# Side-chain replacements in a minibinder against a UBP-type domain

The target is a UBP-type domain-containing protein, or possibly one domain of it.

Target sequence: MKQCTHADALPHPEPEPRSETCPECLAEGTDPVQLRLCLVCGHVGCCDSSPRQHATAHHKETGHPVMRTFEPGENWRWCFVDHVLV

Starting binder: NKKRRRIFKEVIRLLKKLVKETKGNDYVKHALKVFKKSGDVGLAIAFLEQAIKEYEEIIKNHKGSEKAKDAKKYIKIIKKTIKKFKRLRKKLQ

Predicted structure:
Amino acid sequence: MKQCTHADALPHPEPEPRSETCPECLAEGTDPVQLRLCLVCGHVGCCDSSPRQHATAHHKETGHPVMRTFEPGENWRWCFVDHVLV
Amino acid sequence: NKKRRRIFKEVIRLLKKLVKETKGNDYVKHALKVFKKSGDVGLAIAFLEQAIKEYEEIIKNHKGSEKAKDAKKYIKIIKKTIKKFKRLRKKLQ
Repeated sequence: MKQCTHADALPHPEPEPRSETCPECLAEGTDPVQLRLCLVCGHVGCCDSSPRQHATAHHKETGHPVMRTFEPGENWRWCFVDHVLV
Repeated sequence: NKKRRRIFKEVIRLLKKLVKETKGNDYVKHALKVFKKSGDVGLAIAFLEQAIKEYEEIIKNHKGSEKAKDAKKYIKIIKKTIKKFKRLRKKLQ
């Protein structure tokens, strides 16, 4: 089975978060359920359990393939392209 | 949070049931794995939608077959589960 390689192409070191919370949620007056960090550019967006799903929208707009959880005490990364934990 | 924990347990229960009902569909198995790690009902829904798309291709490519009949049945079950997940997801918001 072919493994996902999108994590291999990520910037090192990891980008700094561009904000403390989801800026699109702030602008729209919605509340994120959880936050995600884009590992290409540092965009902070709300998760797919949130009303607006801004992290997924960011992926669709930019093509950036990998995000991680931005929740305290959690440690996992997700590839939007291959639909796998990386 | 007791409410979040109850919802997580219910999503896991429903995904395990759906694995059985779809005879081990790979997208449903992956939805369970990802939900256990992330707690993200929306990611689980996205996987279930991919399962539906795959069954839709089977129906298109194998019209009138037993495969297509099974695929139609599985789509109905998966759509029912997605409706439940959307209700549970709203409770998290």

All structures and outcomes here are computed predictions, not assay measurements.

## Leu43→Glu

Binder Leu43 lies in helix 3, with unknown contacts because the starting design cannot be placed reliably on the target. Should Leu43→Glu be avoided?

Yes, predicted binding drops. This design has no dependable placement either, so contacts cannot explain the cost of trading a hydrophobic side chain for an acid. The starting design remains the parent, the best so far and the one being edited.

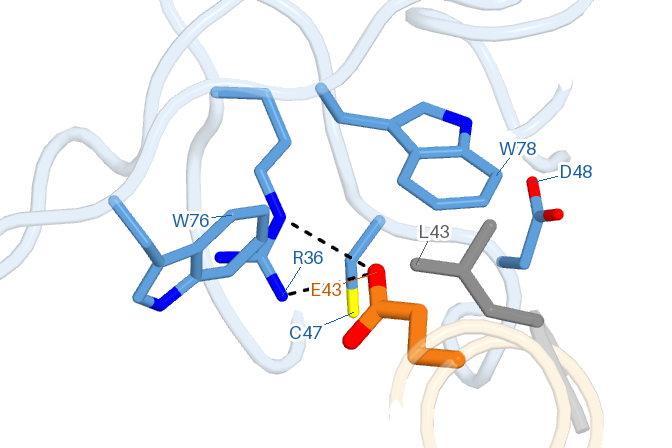
Leu43→Glu, with the old side chain in gray, the new one in orange and target Arg36, Cys47, Asp48, Trp76 and Trp78 in blue. These views use one predicted model apiece and draw its polar contacts as dashes; the text goes by what most predictions agree on, which may be fewer bonds.

## Gly42→His

Binder Gly42, also in helix 3, likewise has no known contacts. With Gly42→His, is binding tightened or loosened?

Loosened, by the look of the prediction. Histidine adds a ring where there was no side chain, but the binder's position stays uncertain, and so does the cause. Glycine is kept.

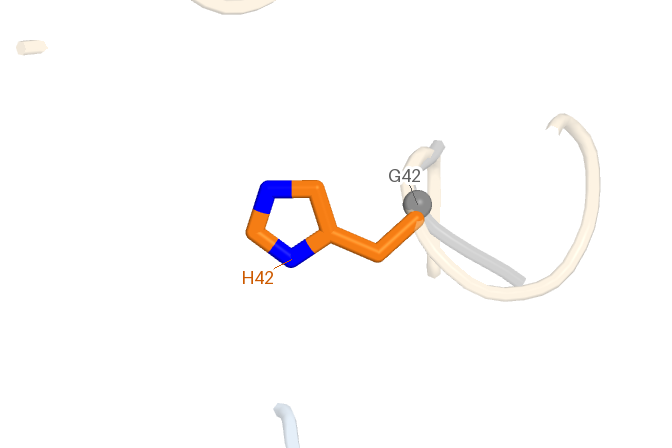
Gly42→His, with the old binder laid onto the new pose and no target residue near enough to draw.

## Gln50→Asn

Farther along helix 3, binder Gln50 has no contacts that can be trusted. Is binding worse or better with Gln50→Asn?

Better, as predicted. The binder now takes a defined position, with Asn50 resting against target His83. Asparagine keeps the amide but is one methylene shorter, which may let the helix settle beside the histidine ring. This design becomes the parent.

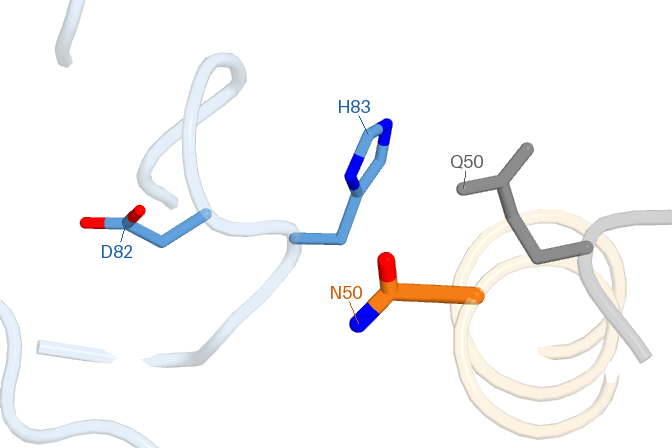
Gln50→Asn, with target Asp82 and His83.

## Asp40→Thr

Binder Asp40, in the loop before helix 3, forms a salt bridge with target Arg36. It also hydrogen-bonds to the backbone of target Asp48 and Ser49 and to that serine's side chain. Does Asp40→Thr give the target a stronger partner than the parent?

No, it is predicted to give a far weaker one, and the complex loses its clear arrangement. Threonine can hydrogen-bond but has no charge to pair with arginine, and its single hydroxyl probably cannot serve all of the carboxylate's partners. Asp40 stays.

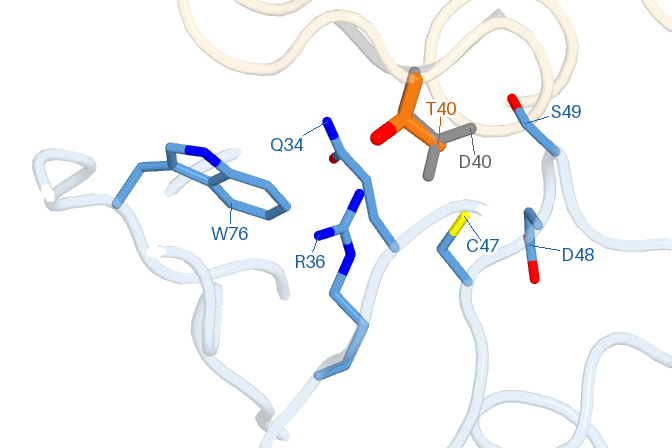
Asp40→Thr laid onto the parent's pose, with target Gln34, Arg36, Cys47, Asp48, Ser49 and Trp76.

## His30→Asn

Binder His30, in helix 2, leans against target Met1. Does His30→Asn help or hurt?

It hurts modelled binding. Asn30 still touches Met1, so no lost partner explains the decline, although a small amide may offer the methionine less surface than a ring does. The parent keeps His30.

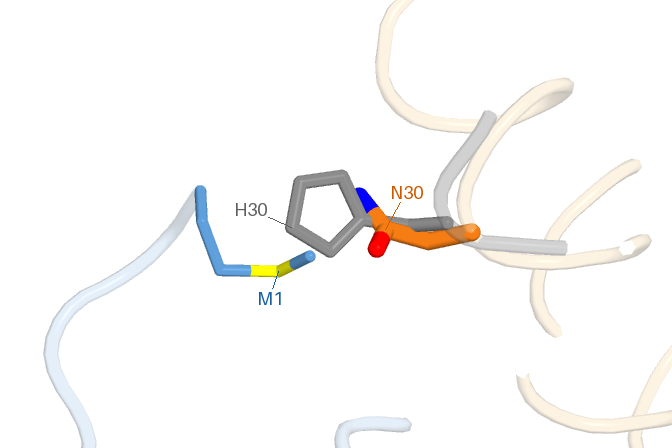
His30→Asn, with target Met1.

## Gly42→Tyr

In the current parent, the backbone of binder Gly42 hydrogen-bonds to target Ser49. Should Gly42→Tyr be avoided?

Yes, computed binding drops sharply, and the binder no longer docks convincingly. A backbone hydrogen bond requires a close approach, which a bulky ring probably obstructs. Histidine also fares worse here, albeit in a different parent. Gly42 is retained.

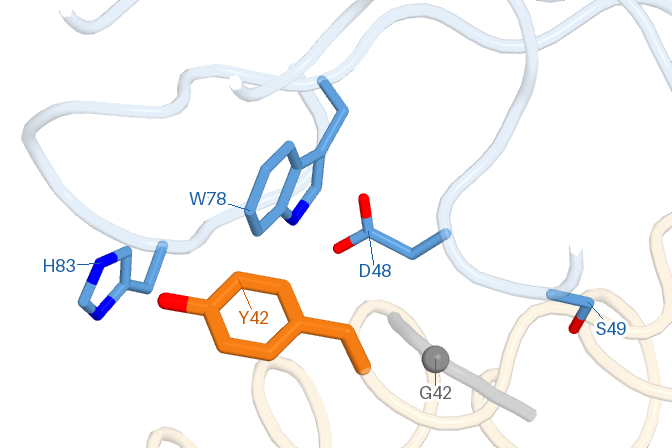
Gly42→Tyr, with target Asp48, Ser49, Trp78 and His83.

## Asn50→Met

Binder Asn50 sits against target His83. With Asn50→Met, is binding tightened or loosened?

Greatly loosened, going by the prediction, which offers no reliable contacts for methionine. Both glutamine and methionine are longer than asparagine and both do worse, suggesting that a short side chain suits this spot. Losing polarity may add to the cost. Asn50 carries forward.

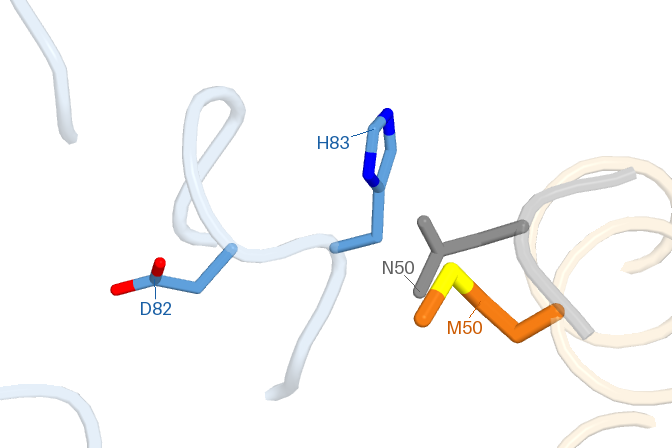
Asn50→Met, with target Asp82 and His83.

## Ser38→Met

Binder Ser38, at the end of helix 2, touches target Trp76. Is binding worse or better with Ser38→Met?

Far better, according to the prediction. Met38 nestles against target Trp76, Trp78 and Leu85, all on strands. A long, flexible, nonpolar side chain probably covers this hydrophobic patch much more fully than serine can.

Contacts shift elsewhere too. Binder His30 leaves target Met1 and hydrogen-bonds to the backbone of target His83, while binder Leu43 loses touch with target Trp76. Binder Asp40 comes near the like charge of target Asp48, a possible cost that seems to be outweighed. This design, carrying Asn50 and Met38, becomes the parent.

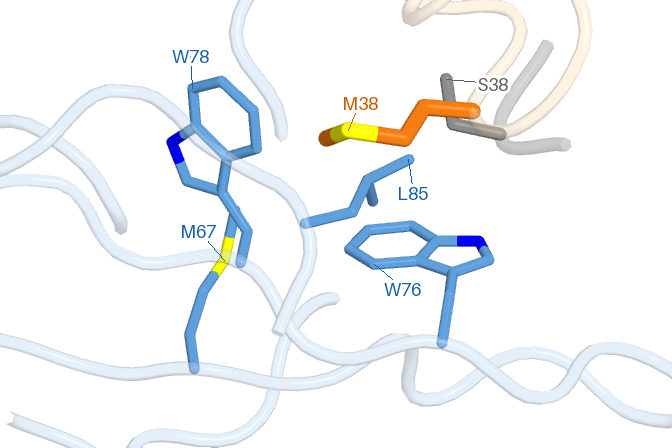
Ser38→Met, with target Met67, Trp76, Trp78 and Leu85.

## Met38→Lys

Binder Met38 covers target Trp76, Trp78 and Leu85. Does Met38→Lys give the target a stronger partner than the parent?

No, a much weaker one is expected, with no settled position on the target. Lysine is also long and flexible, but its charged tip is costly to shield from water. Together with the serine result, this suggests that the patch wants both reach and nonpolar character. Met38 stays.

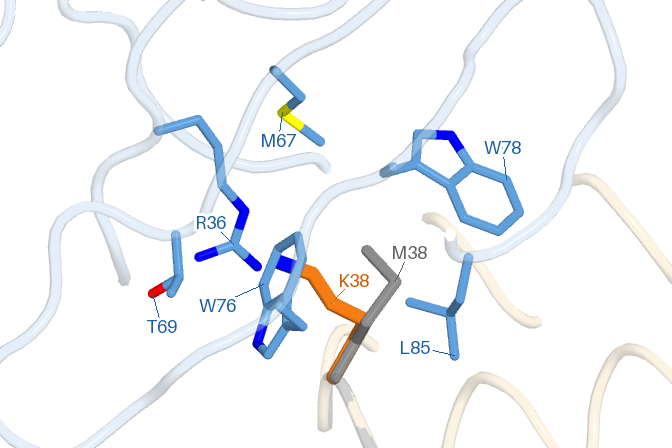
Met38→Lys laid onto the parent's pose, with target Arg36, Met67, Thr69, Trp76, Trp78 and Leu85.

## Phe47→Leu

Binder Phe47, in helix 3, presses against target Trp78 and His83. Does Phe47→Leu help or hurt?

It hurts predicted binding badly, leaving the arrangement of the complex in doubt. Leucine is still hydrophobic, so the likely loss is the size and flat face of the phenyl ring, which suit aromatic neighbors. Phe47 is kept.

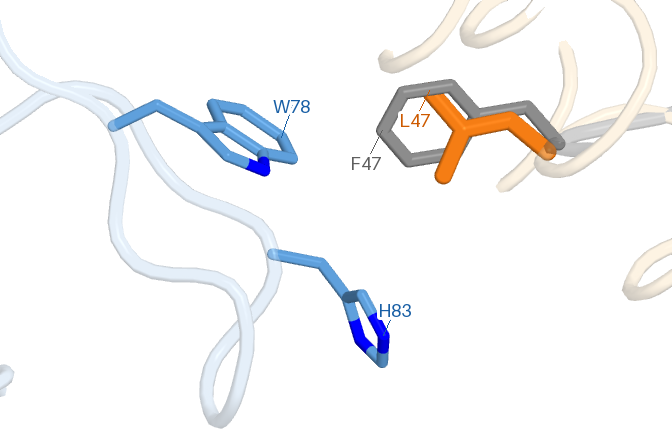
Phe47→Leu laid onto the parent's pose, with target Trp78 and His83.

## Lys53→Glu

Binder Lys53, in helix 3, makes no consistent contact with the target. Should Lys53→Glu be avoided?

Yes, modelled binding falls steeply, and the binder cannot be placed with confidence. Direct contacts do not explain this. Reversing the charge might weaken long-range attraction to the somewhat acidic target or disturb the binder's own helix. The parent is unchanged.

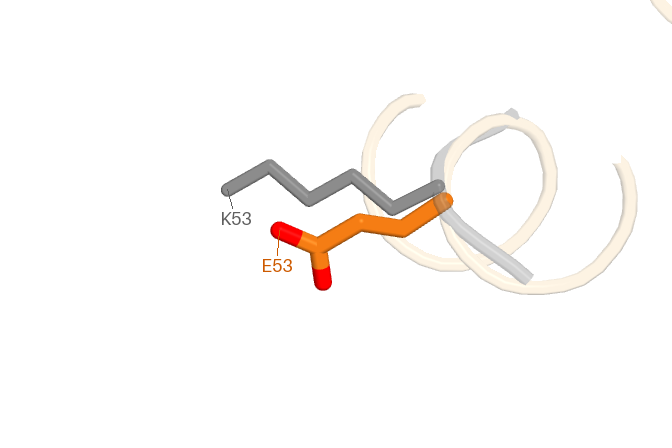
Lys53→Glu laid onto the parent's pose, with no target residue near enough to draw.

## His30→Asn alongside Met38

With Met38 in place, binder His30 hydrogen-bonds to the backbone of target His83. With His30→Asn in this setting, is binding tightened or loosened?

Loosened a great deal, by the look of the prediction, and no trustworthy docking remains. The shorter asparagine may be unable to reach that backbone. The replacement loses in both parents, but more heavily here, perhaps because histidine now has a more specific role. His30 stays.

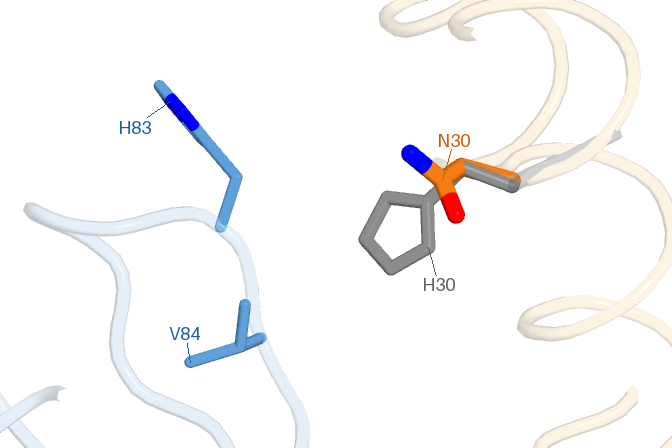
His30→Asn laid onto the parent's pose, with target His83 and Val84.

## Asp40→Tyr

Binder Asp40 still pairs with target Arg36 and hydrogen-bonds to target Asp48 and Ser49, but it also lies against Asp48, close to its negative charge. Is binding worse or better with Asp40→Tyr?

Far worse, as computed, with no clear binding position. Any relief from repulsion seems small beside giving up the salt bridge and the carboxylate's hydrogen bonds. Since small threonine and large tyrosine both fail, the missing carboxylate is a likelier cause than size alone. Asp40 is retained.

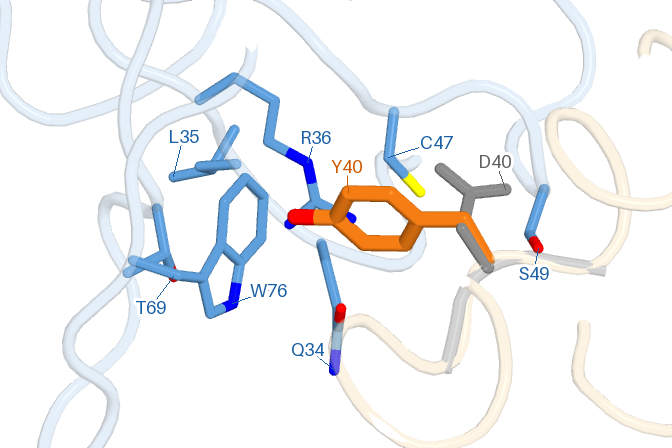
Asp40→Tyr laid onto the parent's pose, with target Gln34, Leu35, Arg36, Cys47, Ser49, Thr69 and Trp76.

## Gly39→Asn

Binder Gly39, in the loop between helices 2 and 3, only grazes target Ser49. Does Gly39→Asn give the target a stronger partner than the parent?

No, the prediction is for a far weaker one. Asn39 just brushes target Gln34. Binder Asp40 loses its hydrogen bonds to the backbone and side chain of target Ser49, and binder Gln93 loses its bond to the same backbone. Glycine probably permits a loop shape that lines these groups up, and it stays in the parent.

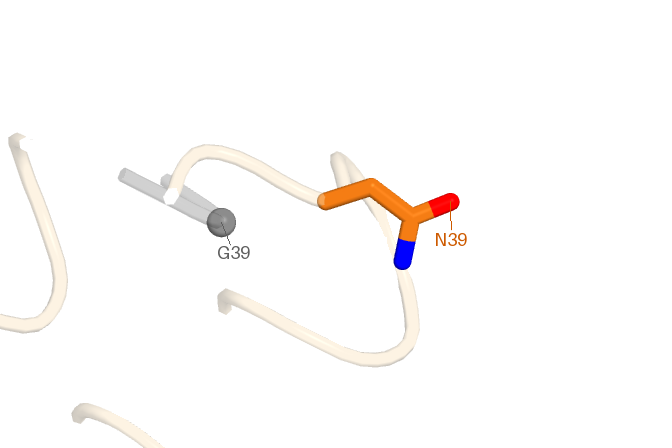
Gly39→Asn, with no target residue near enough to draw.

## Arg4→Ala

Binder Arg4, in helix 1, has no regular partner on the target. Does Arg4→Ala help or hurt?

It hurts computed binding severely, and the docking becomes uncertain. No lost contact accounts for this, though the positive charge may contribute from a distance. Arg4 is kept.

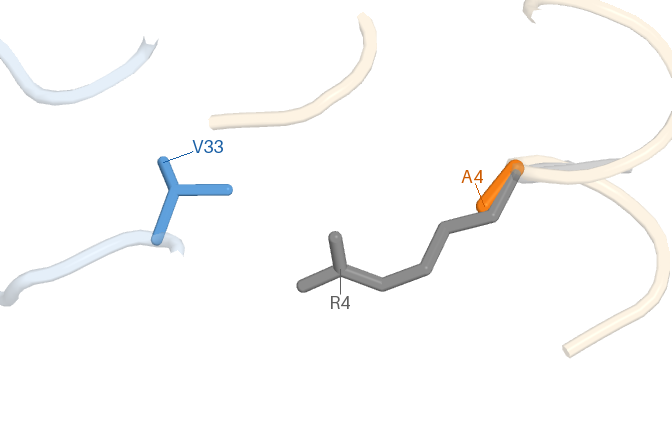
Arg4→Ala laid onto the parent's pose, with target Val33.

## Glu49→Lys

Binder Glu49, in helix 3, has no persistent contact with the target. Should Glu49→Lys be avoided?

Yes, predicted binding drops heavily, and the binder loses its defined placement. The contacts again offer no explanation. This replacement adds positive charge, so a simple rule that more positive is better does not hold. Glu49 may instead help balance charges within the lysine-rich binder, and it is retained.

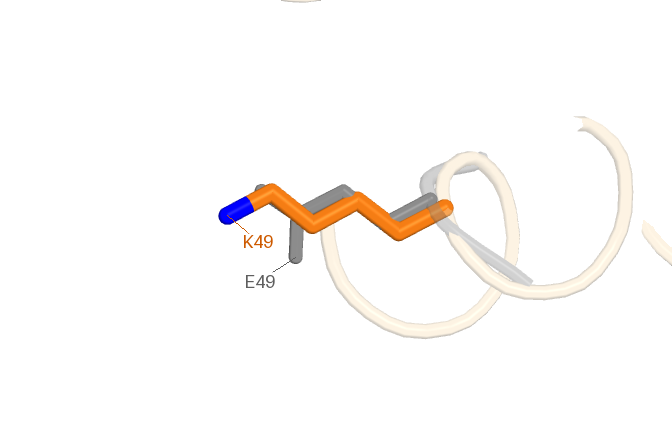
Glu49→Lys laid onto the parent's pose, with no target residue near enough to draw.

## Ser38→Met/Gln50→Asn

Which design is best overall? It is the one carrying Ser38→Met/Gln50→Asn, which has a confidently modelled interface and is predicted to bind far better than the starting design.

Final binder: NKKRRRIFKEVIRLLKKLVKETKGNDYVKHALKVFKKMGDVGLAIAFLENAIKEYEEIIKNHKGSEKAKDAKKYIKIIKKTIKKFKRLRKKLQ

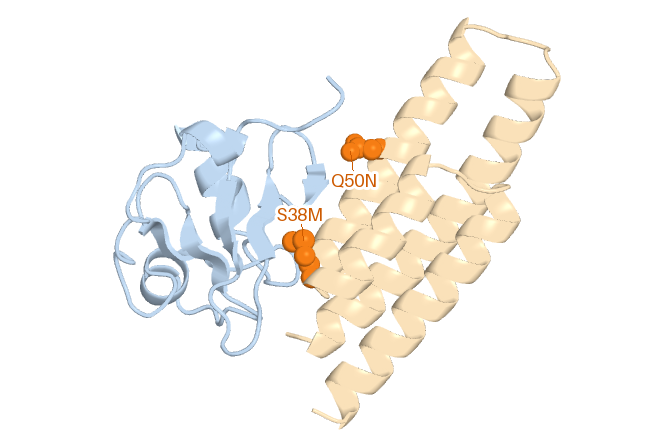
The whole final complex, with the target in pale blue, the binder in pale orange and the Ser38→Met/Gln50→Asn side chains as orange spheres.

## What does this target want from a binder?

The predictions favor nonpolar cover for the strand surface formed by target Trp76, Trp78 and Leu85. A long, uncharged methionine at binder position 38 spans it, with support from binder Val34, Lys37 and Leu43. An aromatic ring at binder position 47 links target Trp78 and His83. Around that histidine, the favored binder residues are a short asparagine at 50 and a hydrogen-bonding histidine at 30.

They also favor a polar anchor at target Arg36, Asp48 and Ser49. Binder Asp40 supplies the carboxylate, the backbones of binder Val41 and Gly42 add hydrogen bonds, and glycines at 39 and 42 probably allow the close fit. The binder's C-terminal end adds contacts whose importance is untested: Arg89 with target Ser49, Leu92 with target Val33, and Gln93 with target Ser49 and Pro51.

In the binder, the predictions argue against lysine at 38, glutamate at 43, larger residues at 39 and 42, longer ones at 50, and giving up the carboxylate at 40 or the rings at 30 and 47. They also favor keeping binder Arg4, Glu49 and Lys53, where the replacements tried are very costly even though these residues make no lasting contact with the target.